The target is a MepB family protein from Lactococcus.

Target sequence: MNDLGLSPSSPTKDTYNSEYEGFCFQVKGLSFRSRRAKKTPKKQGYFVAFWEKDVNNKNTPYNFETFPDRLVISILDGDLSGQFVIPKNVLREKQILKHNGAKGKMALRFYPSWETSLNKTAQAAQKWQCDHFIDTTDILQKEKLTQLYFSSSSINNKKP

Starting minibinder sequence: SMTREEKIAKAIQALEILLFNQGDDYDDDDVDEILEFAGLDPDDFSDDEIDDALREARRILAQ

Predicted structure:
Amino acid sequence: MNDLGLSPSSPTKDTYNSEYEGFCFQVKGLSFRSRRAKKTPKKQGYFVAFWEKDVNNKNTPYNFETFPDRLVISILDGDLSGQFVIPKNVLREKQILKHNGAKGKMALRFYPSWETSLNKTAQAAQKWQCDHFIDTTDILQKEKLTQLYFSSSSINNKKP
Amino acid sequence: SMTREEKIAKAIQALEILLFNQGDDYDDDDVDEILEFAGLDPDDFSDDEIDDALREARRILAQ
């Protein structure tokens, strides 16, 4: 998480992806939800379970109003590594979060820039996802990482 | 450990997620994947049990 040398504050859970509730933290006044995506054996890309429990203990998509400012998806795959850092307004625009008439999604698949030979649907997903991706395999691009984590323009301009 | 009834209920919930996300655009690998993420072993279920669970998940989603 913190290749920038920053210490997150107020962590509510660690990064237990198997618990489906996720790990949330705050840094520099912004809130984040973190997940590690899992490579699956028969499909390209990396899978993320993306649901929470409602009052009846049923799985439900995350709601835009209560979602942290950003989603962080970490990829560790052998020598390859990277992160997606996606503002919640983008998640809403892509109908991933429950908001007004959008029902949301409860599972996601992420395609880092190193994924090739994708079908058309996956290529479209990769295109928008990679606007929010940093490849950390060999060289840490600290300026881009800082921009992804802390750009304030989309949060200030896109309040629900 | 989970009872058989509890395993079936969890399978239905997992398949609700799959159908919610993809509708009918899924294959057997998608089914195995979502069951595994729910903590279930796909090989613990017969084809008939999966078909019944999918039918029930569709019924729940229609409401």

All structures and effects on binding here are computed predictions, presumably reasonable but not measured.

## Phe20→Leu

Q: Would you expect Phe20→Leu, in the binder's first helix, to loosen its hold compared with the starting design, our first reference?

A: Yes, the predicted hold loosens greatly. Phe20 rests against the target's Pro61, Lys103 and Met106, with a backbone hydrogen bond to Lys103. With leucine, the binder cannot be placed reliably. Leucine is hydrophobic too, but probably cannot cover the same surface as a flat ring.

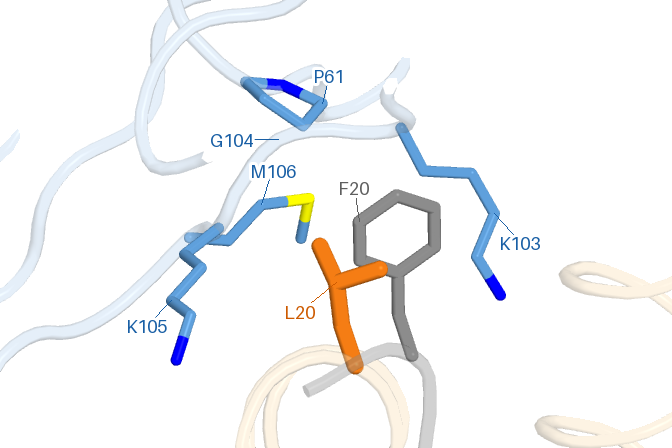
Phe20→Leu, with the old side chain gray, the new one orange and target residues, including Pro61, Lys103 and Met106, blue. The close-ups each come from a single predicted structure, whose polar contacts are dashed; the text counts only contacts that most of the models share.

## Phe20→Arg

Q: Does Phe20→Arg weaken the interaction between binder and target?

A: Yes, the modelled interaction is far weaker, and again no dependable pose emerges. Arginine has ample length, but its charged tip is presumably a poor partner for the target's Pro61 and Met106, especially beside Lys103.

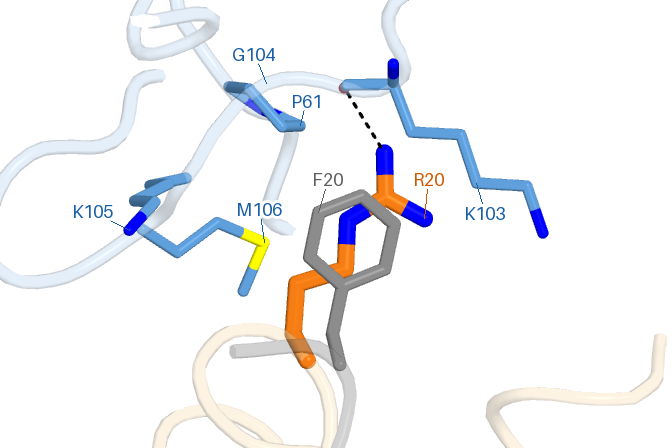
Phe20→Arg beside the target's Pro61, Lys103 and Met106.

## Ile17→Tyr

Q: How does the Ile17→Tyr variant bind compared with the reference?

A: It is predicted to bind much more weakly. Ile17, on the binder's first helix, nestles against the target's Trp51, Asn59 and Met106. The variant's placement is uncertain, so we can only infer that tyrosine's bulky ring does not fit.

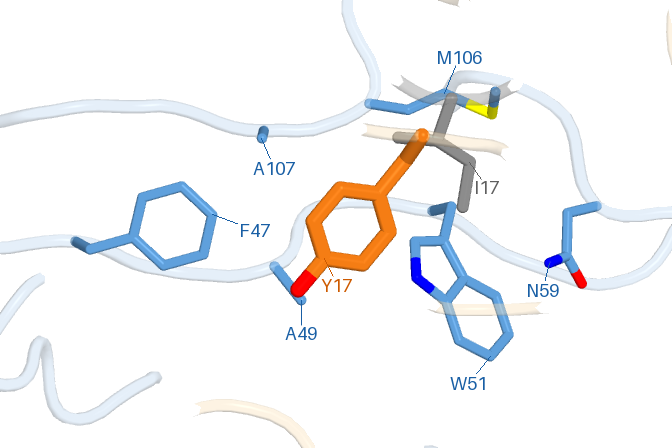
Ile17→Tyr among target residues including Trp51, Asn59 and Met106.

## Phe37→Ala

Q: Which tag fits the Phe37→Ala variant: better, worse or tie?

A: Better, by prediction, and it becomes the reference. On the binder's second helix, Phe37 lies against the target's Lys38 and Phe47 and makes a backbone hydrogen bond to Tyr20. Alanine still meets Phe47 and makes a backbone hydrogen bond to Lys38.

Meanwhile, binder Gln13 reaches target Trp51, and binder Glu16 touches and hydrogen-bonds to target Asn59. Removing the ring may let the whole binder settle differently.

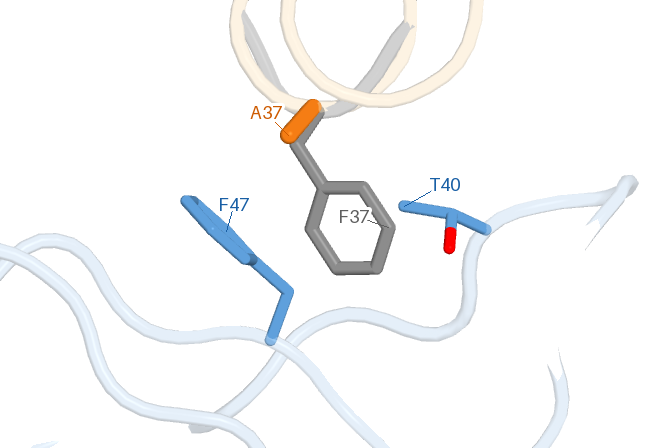
Phe37→Ala near the target's Thr40 and Phe47, with the old binder laid onto the new pose.

## Ile34→Val

Q: Does Ile34→Val strengthen the binder's hold?

A: No, predicted binding gets weaker. Both side chains touch the target's Phe47 from the second helix, but valine is one carbon smaller. Binder Glu33 also gains contact with Phe47, while losing target Pro41 and Lys42, including a hydrogen bond to the latter's backbone. The trim may cost most through its effect on this neighbour.

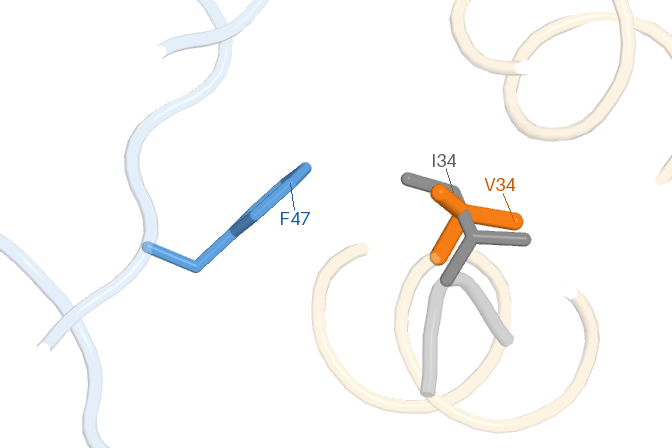
Ile34→Val beside the target's Phe47.

## Asp29→Glu

Q: In your view, does Asp29→Glu make the binder stick better?

A: No, computed binding worsens. Asp29, on the second helix, only grazes the target's Lys42 and Lys43. Glutamate, longer but equally charged, grazes Lys43 alone, and binder Glu33 loses touch with target Pro41. These small changes offer no clear explanation.

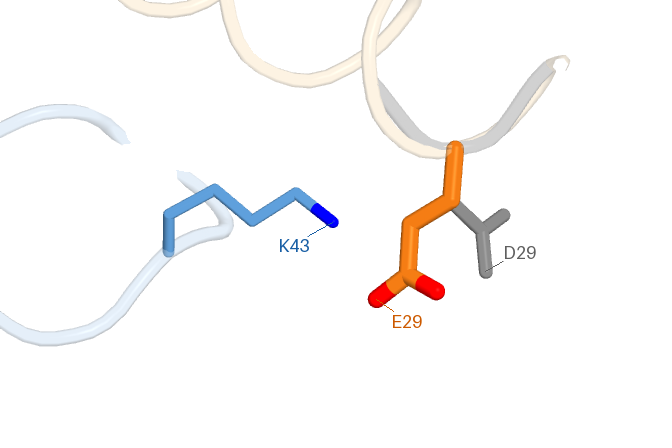
Asp29→Glu near the target's Lys43, with the old binder laid onto the new pose.

## Glu36→Ser

Q: Would you expect Glu36→Ser to loosen the binder's hold?

A: No, the predicted hold tightens, and the edit is carried forward. Old and new residues both sit against the target's Pro41, so the contacts do not explain the gain. Perhaps a small, neutral side chain on the second helix suits that nonpolar ring better than a long, charged one.

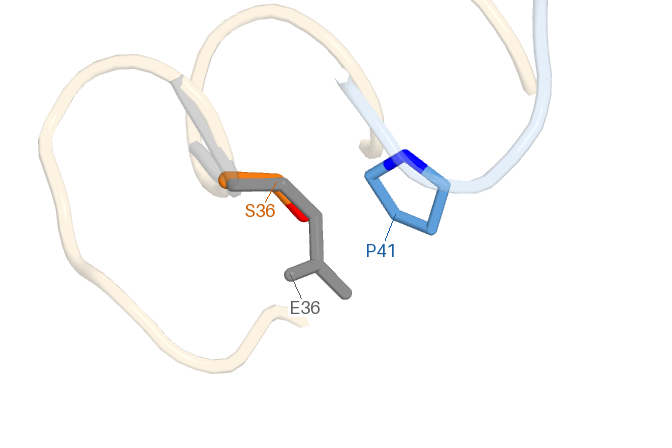
Glu36→Ser beside the target's Pro41.

## Asp29→Glu + Glu33→Asp

Q: Does Asp29→Glu + Glu33→Asp weaken the interaction?

A: No, the modelled interaction tightens, and both edits join the reference. Binder residue 29 gives up the salt bridge it has by now formed with target Lys42, and lies against both Lys42 and Lys43. The shorter Asp33 no longer leans on the target's Pro41 and Lys43, yet keeps its hydrogen bonds to Thr40 and the backbone of Lys42 and Lys43, plus its salt bridge to Arg109.

Target Lys43 also gains a salt bridge from binder Asp27 and contact with binder Asp30. Asp29→Glu alone hurts an earlier reference, but Glu33→Asp is not tested separately, so the credit goes to the pair.

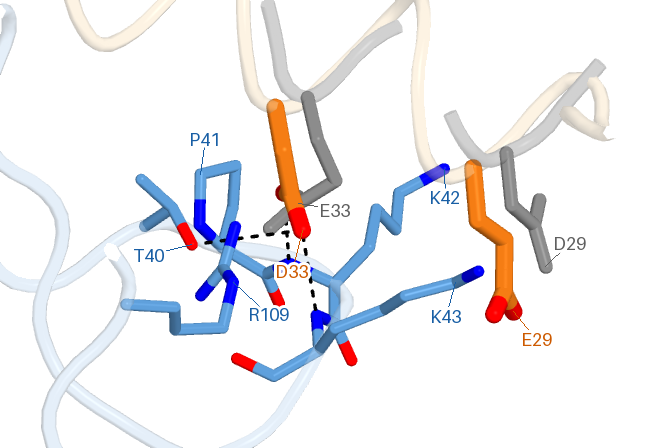
Asp29→Glu + Glu33→Asp with the target's Thr40, Pro41, Lys42, Lys43 and Arg109.

## Glu29→Leu + Ile60→Asn

Q: How does the Glu29→Leu + Ile60→Asn variant compare with the reference?

A: It is expected to bind far more weakly. Binder residue 29 leaves the target's Lys42 and Lys43 for Phe47, while residue 60, on the third helix, skims target Lys58 either way. Binder Gln13 and Glu16 lose their target partners, Trp51 and Asn59. Leucine may draw the binder out of position toward a hydrophobic patch, though the two edits cannot be separated.

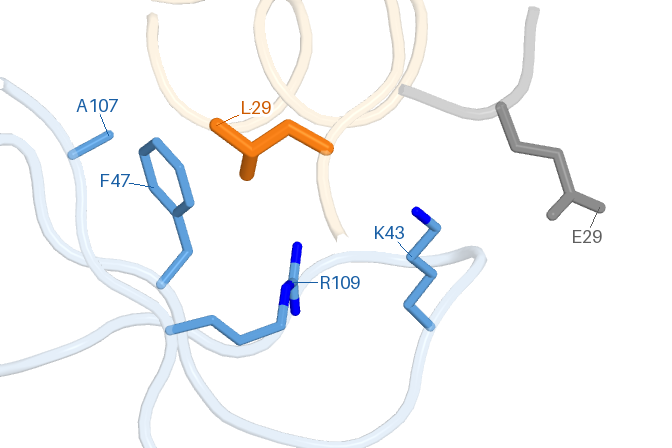
Glu29→Leu near the target's Lys43, Phe47 and Arg109, with the old binder laid onto the new pose.

## Asp47→Glu

Q: Is the Asp47→Glu variant better, worse or a tie?

A: A predicted tie, so the reference stands. Neither acid makes lasting contact with the target from this third-helix position, and the charge is preserved. Binder Asp32 picks up contact with target Lys42, to no evident benefit.

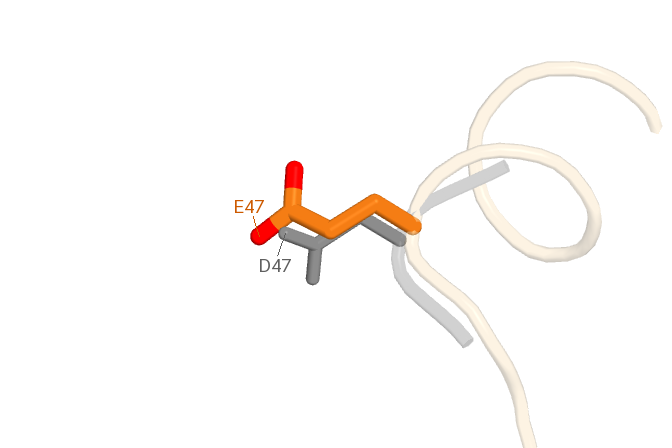
Asp47→Glu, with no target residue close enough to draw.

## Asp28→Leu

Q: Does Asp28→Leu strengthen the binder's hold?

A: No, predicted binding gets much weaker. Neither side chain steadily touches the target from this second-helix position, but the neighbours change. Despite some new contacts elsewhere, binder Asp27 and Asp32 lose their salt bridges to target Lys43 and Lys42, respectively. Asp28 may help shape this acidic stretch or add to its attraction for the lysines.

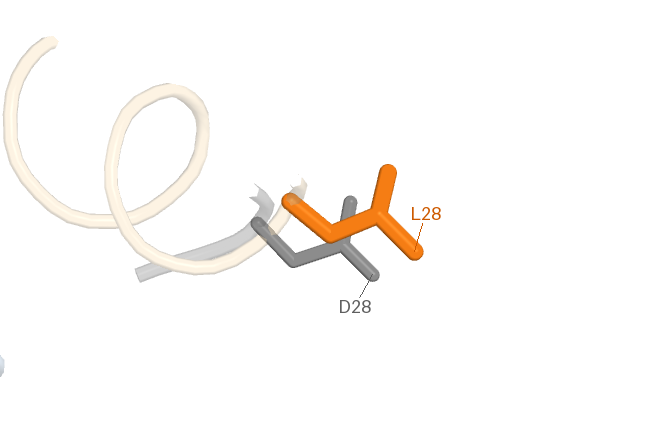
Asp28→Leu, with no target residue near enough to show.

## Glu29→Gln

Q: What is your view of Glu29→Gln: does the binder stick better?

A: No, computed binding stays roughly where it is, and the reference keeps glutamate. Glutamine, similar in shape but neutral, lies against the same target residues, Lys42 and Lys43. The charge at this position therefore seems dispensable.

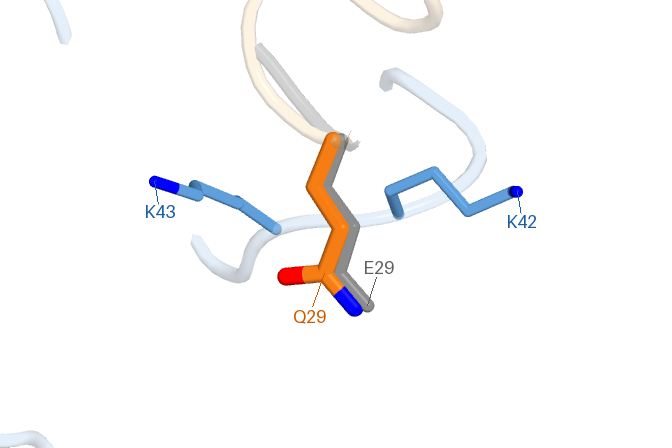
Glu29→Gln beside the target's Lys42 and Lys43.

## Asp27→Lys

Q: Would you expect Asp27→Lys to loosen the binder's hold?

A: Yes, the modelled hold loosens sharply. Asp27, in the loop before the second helix, forms a salt bridge with target Lys43, whereas lysine finds no stable partner. Binder Glu29 and Asp30 also lose contact with Lys43, and Glu29 with target Lys42. Repulsion between like charges is the likely cause.

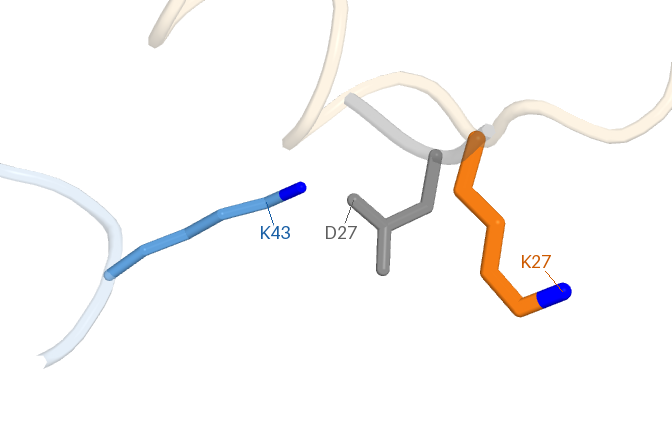
Asp27→Lys near the target's Lys43.

## Glu5→Lys + Ser46→Thr

Q: Does Glu5→Lys + Ser46→Thr weaken the interaction?

A: No, the predicted interaction is essentially unaffected, and neither edit is kept. Binder positions 5, in the first helix, and 46, in a loop, have no persistent target contact before or after. A charge reversal seems tolerable here, away from the binder's acidic stretch.

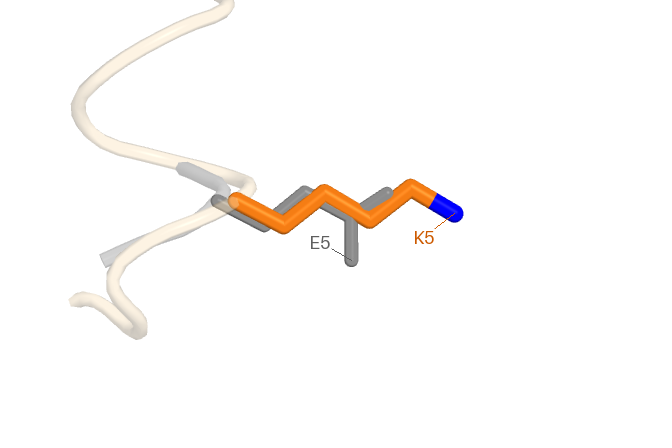
Glu5→Lys, with no target residue within drawing range.

## Asn21→Tyr

Q: How does the Asn21→Tyr variant bind compared with the reference?

A: Far more weakly, by prediction. Asn21, on the first helix, touches the target's Lys105 and hydrogen-bonds to the backbone of Met106 and Ala107. Tyrosine lies against target Ala107 and Leu108 without those bonds. Binder Ile17 also loses Ala107, and binder Phe20 loses its backbone hydrogen bond to target Lys103. The ring apparently cannot replace a compact amide matched to exposed backbone.

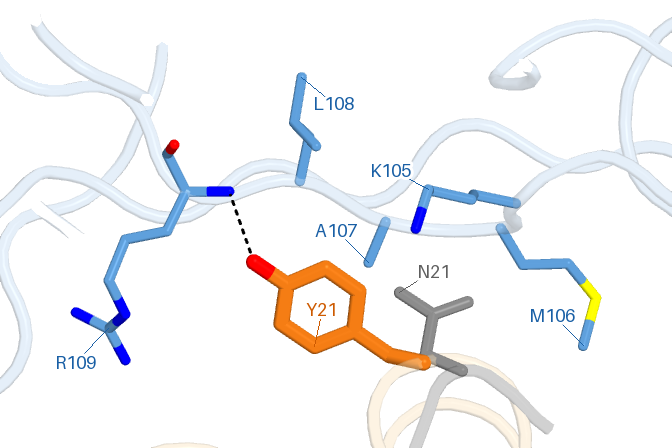
Asn21→Tyr beside the target stretch from Lys105 to Arg109.

## Glu16→Ala + Asn21→Met

Q: Which tag fits Glu16→Ala + Asn21→Met: better, worse or tie?

A: Worse, by a wide predicted margin. In the reference, binder Glu16 hydrogen-bonds to target Asn59, and binder Asn21 to the target backbone. Neither new side chain can make those bonds, which may be why no trustworthy pose appears. Each edit's share of the loss is unknown.

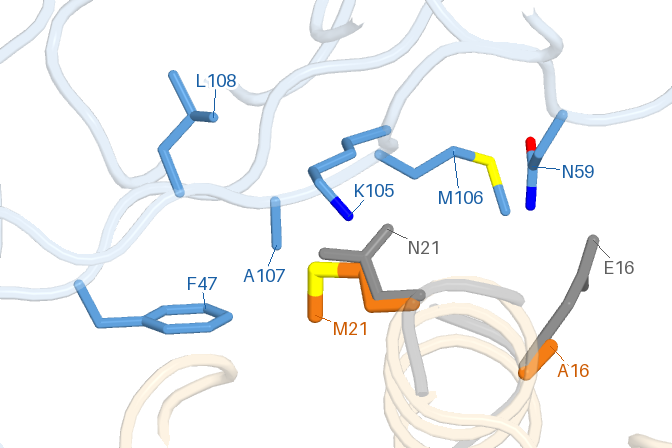
Glu16→Ala + Asn21→Met near the target's Asn59, Met106 and Ala107, with the variant laid onto the earlier design's pose.

## What the predictions favor

The best design carries Asp29→Glu + Glu33→Asp + Glu36→Ser + Phe37→Ala. It is predicted to bind far better than the start, with a confidently modelled interface.

Final sequence: SMTREEKIAKAIQALEILLFNQGDDYDDEDVDDILSAAGLDPDDFSDDEIDDALREARRILAQ

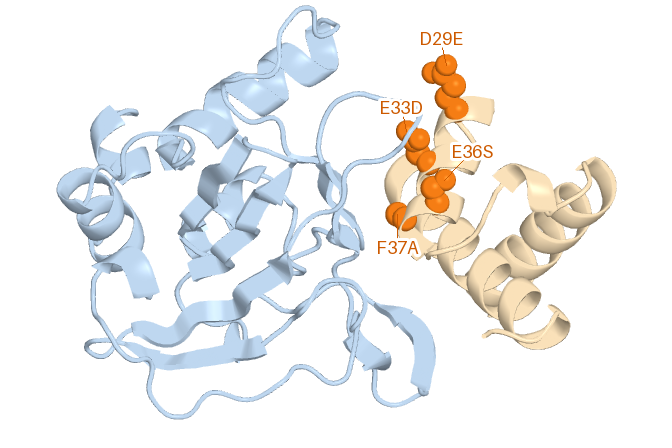
The final complex, with the target pale blue, the binder pale orange and side chains that differ from the start as orange spheres.

On the binder's first helix, the predictions favor a branched hydrophobic Ile17 and an aromatic Phe20 around target Met106, with the small amide of Asn21 bonding to the target backbone. Binder Gln13 and Glu16 add contacts with target Trp51 and Asn59.

On the second helix and its preceding loop, they favor acids: binder Asp27, Asp30 and Asp32 pair with the target's Lys42 or Lys43, binder Asp33 ties together target Thr40, Arg109 and nearby backbone, and binder Asp28 seems to help indirectly. With Asp33 in place, position 29 accepts glutamate or glutamine. Isoleucine is preferred to valine at 34, while small side chains suit 36 and 37, facing target Pro41 and Phe47.

The predictions argue against tyrosine at binder positions 17 or 21, losing the ring at 20, positive charge at 27, and leucine at 28 or possibly 29.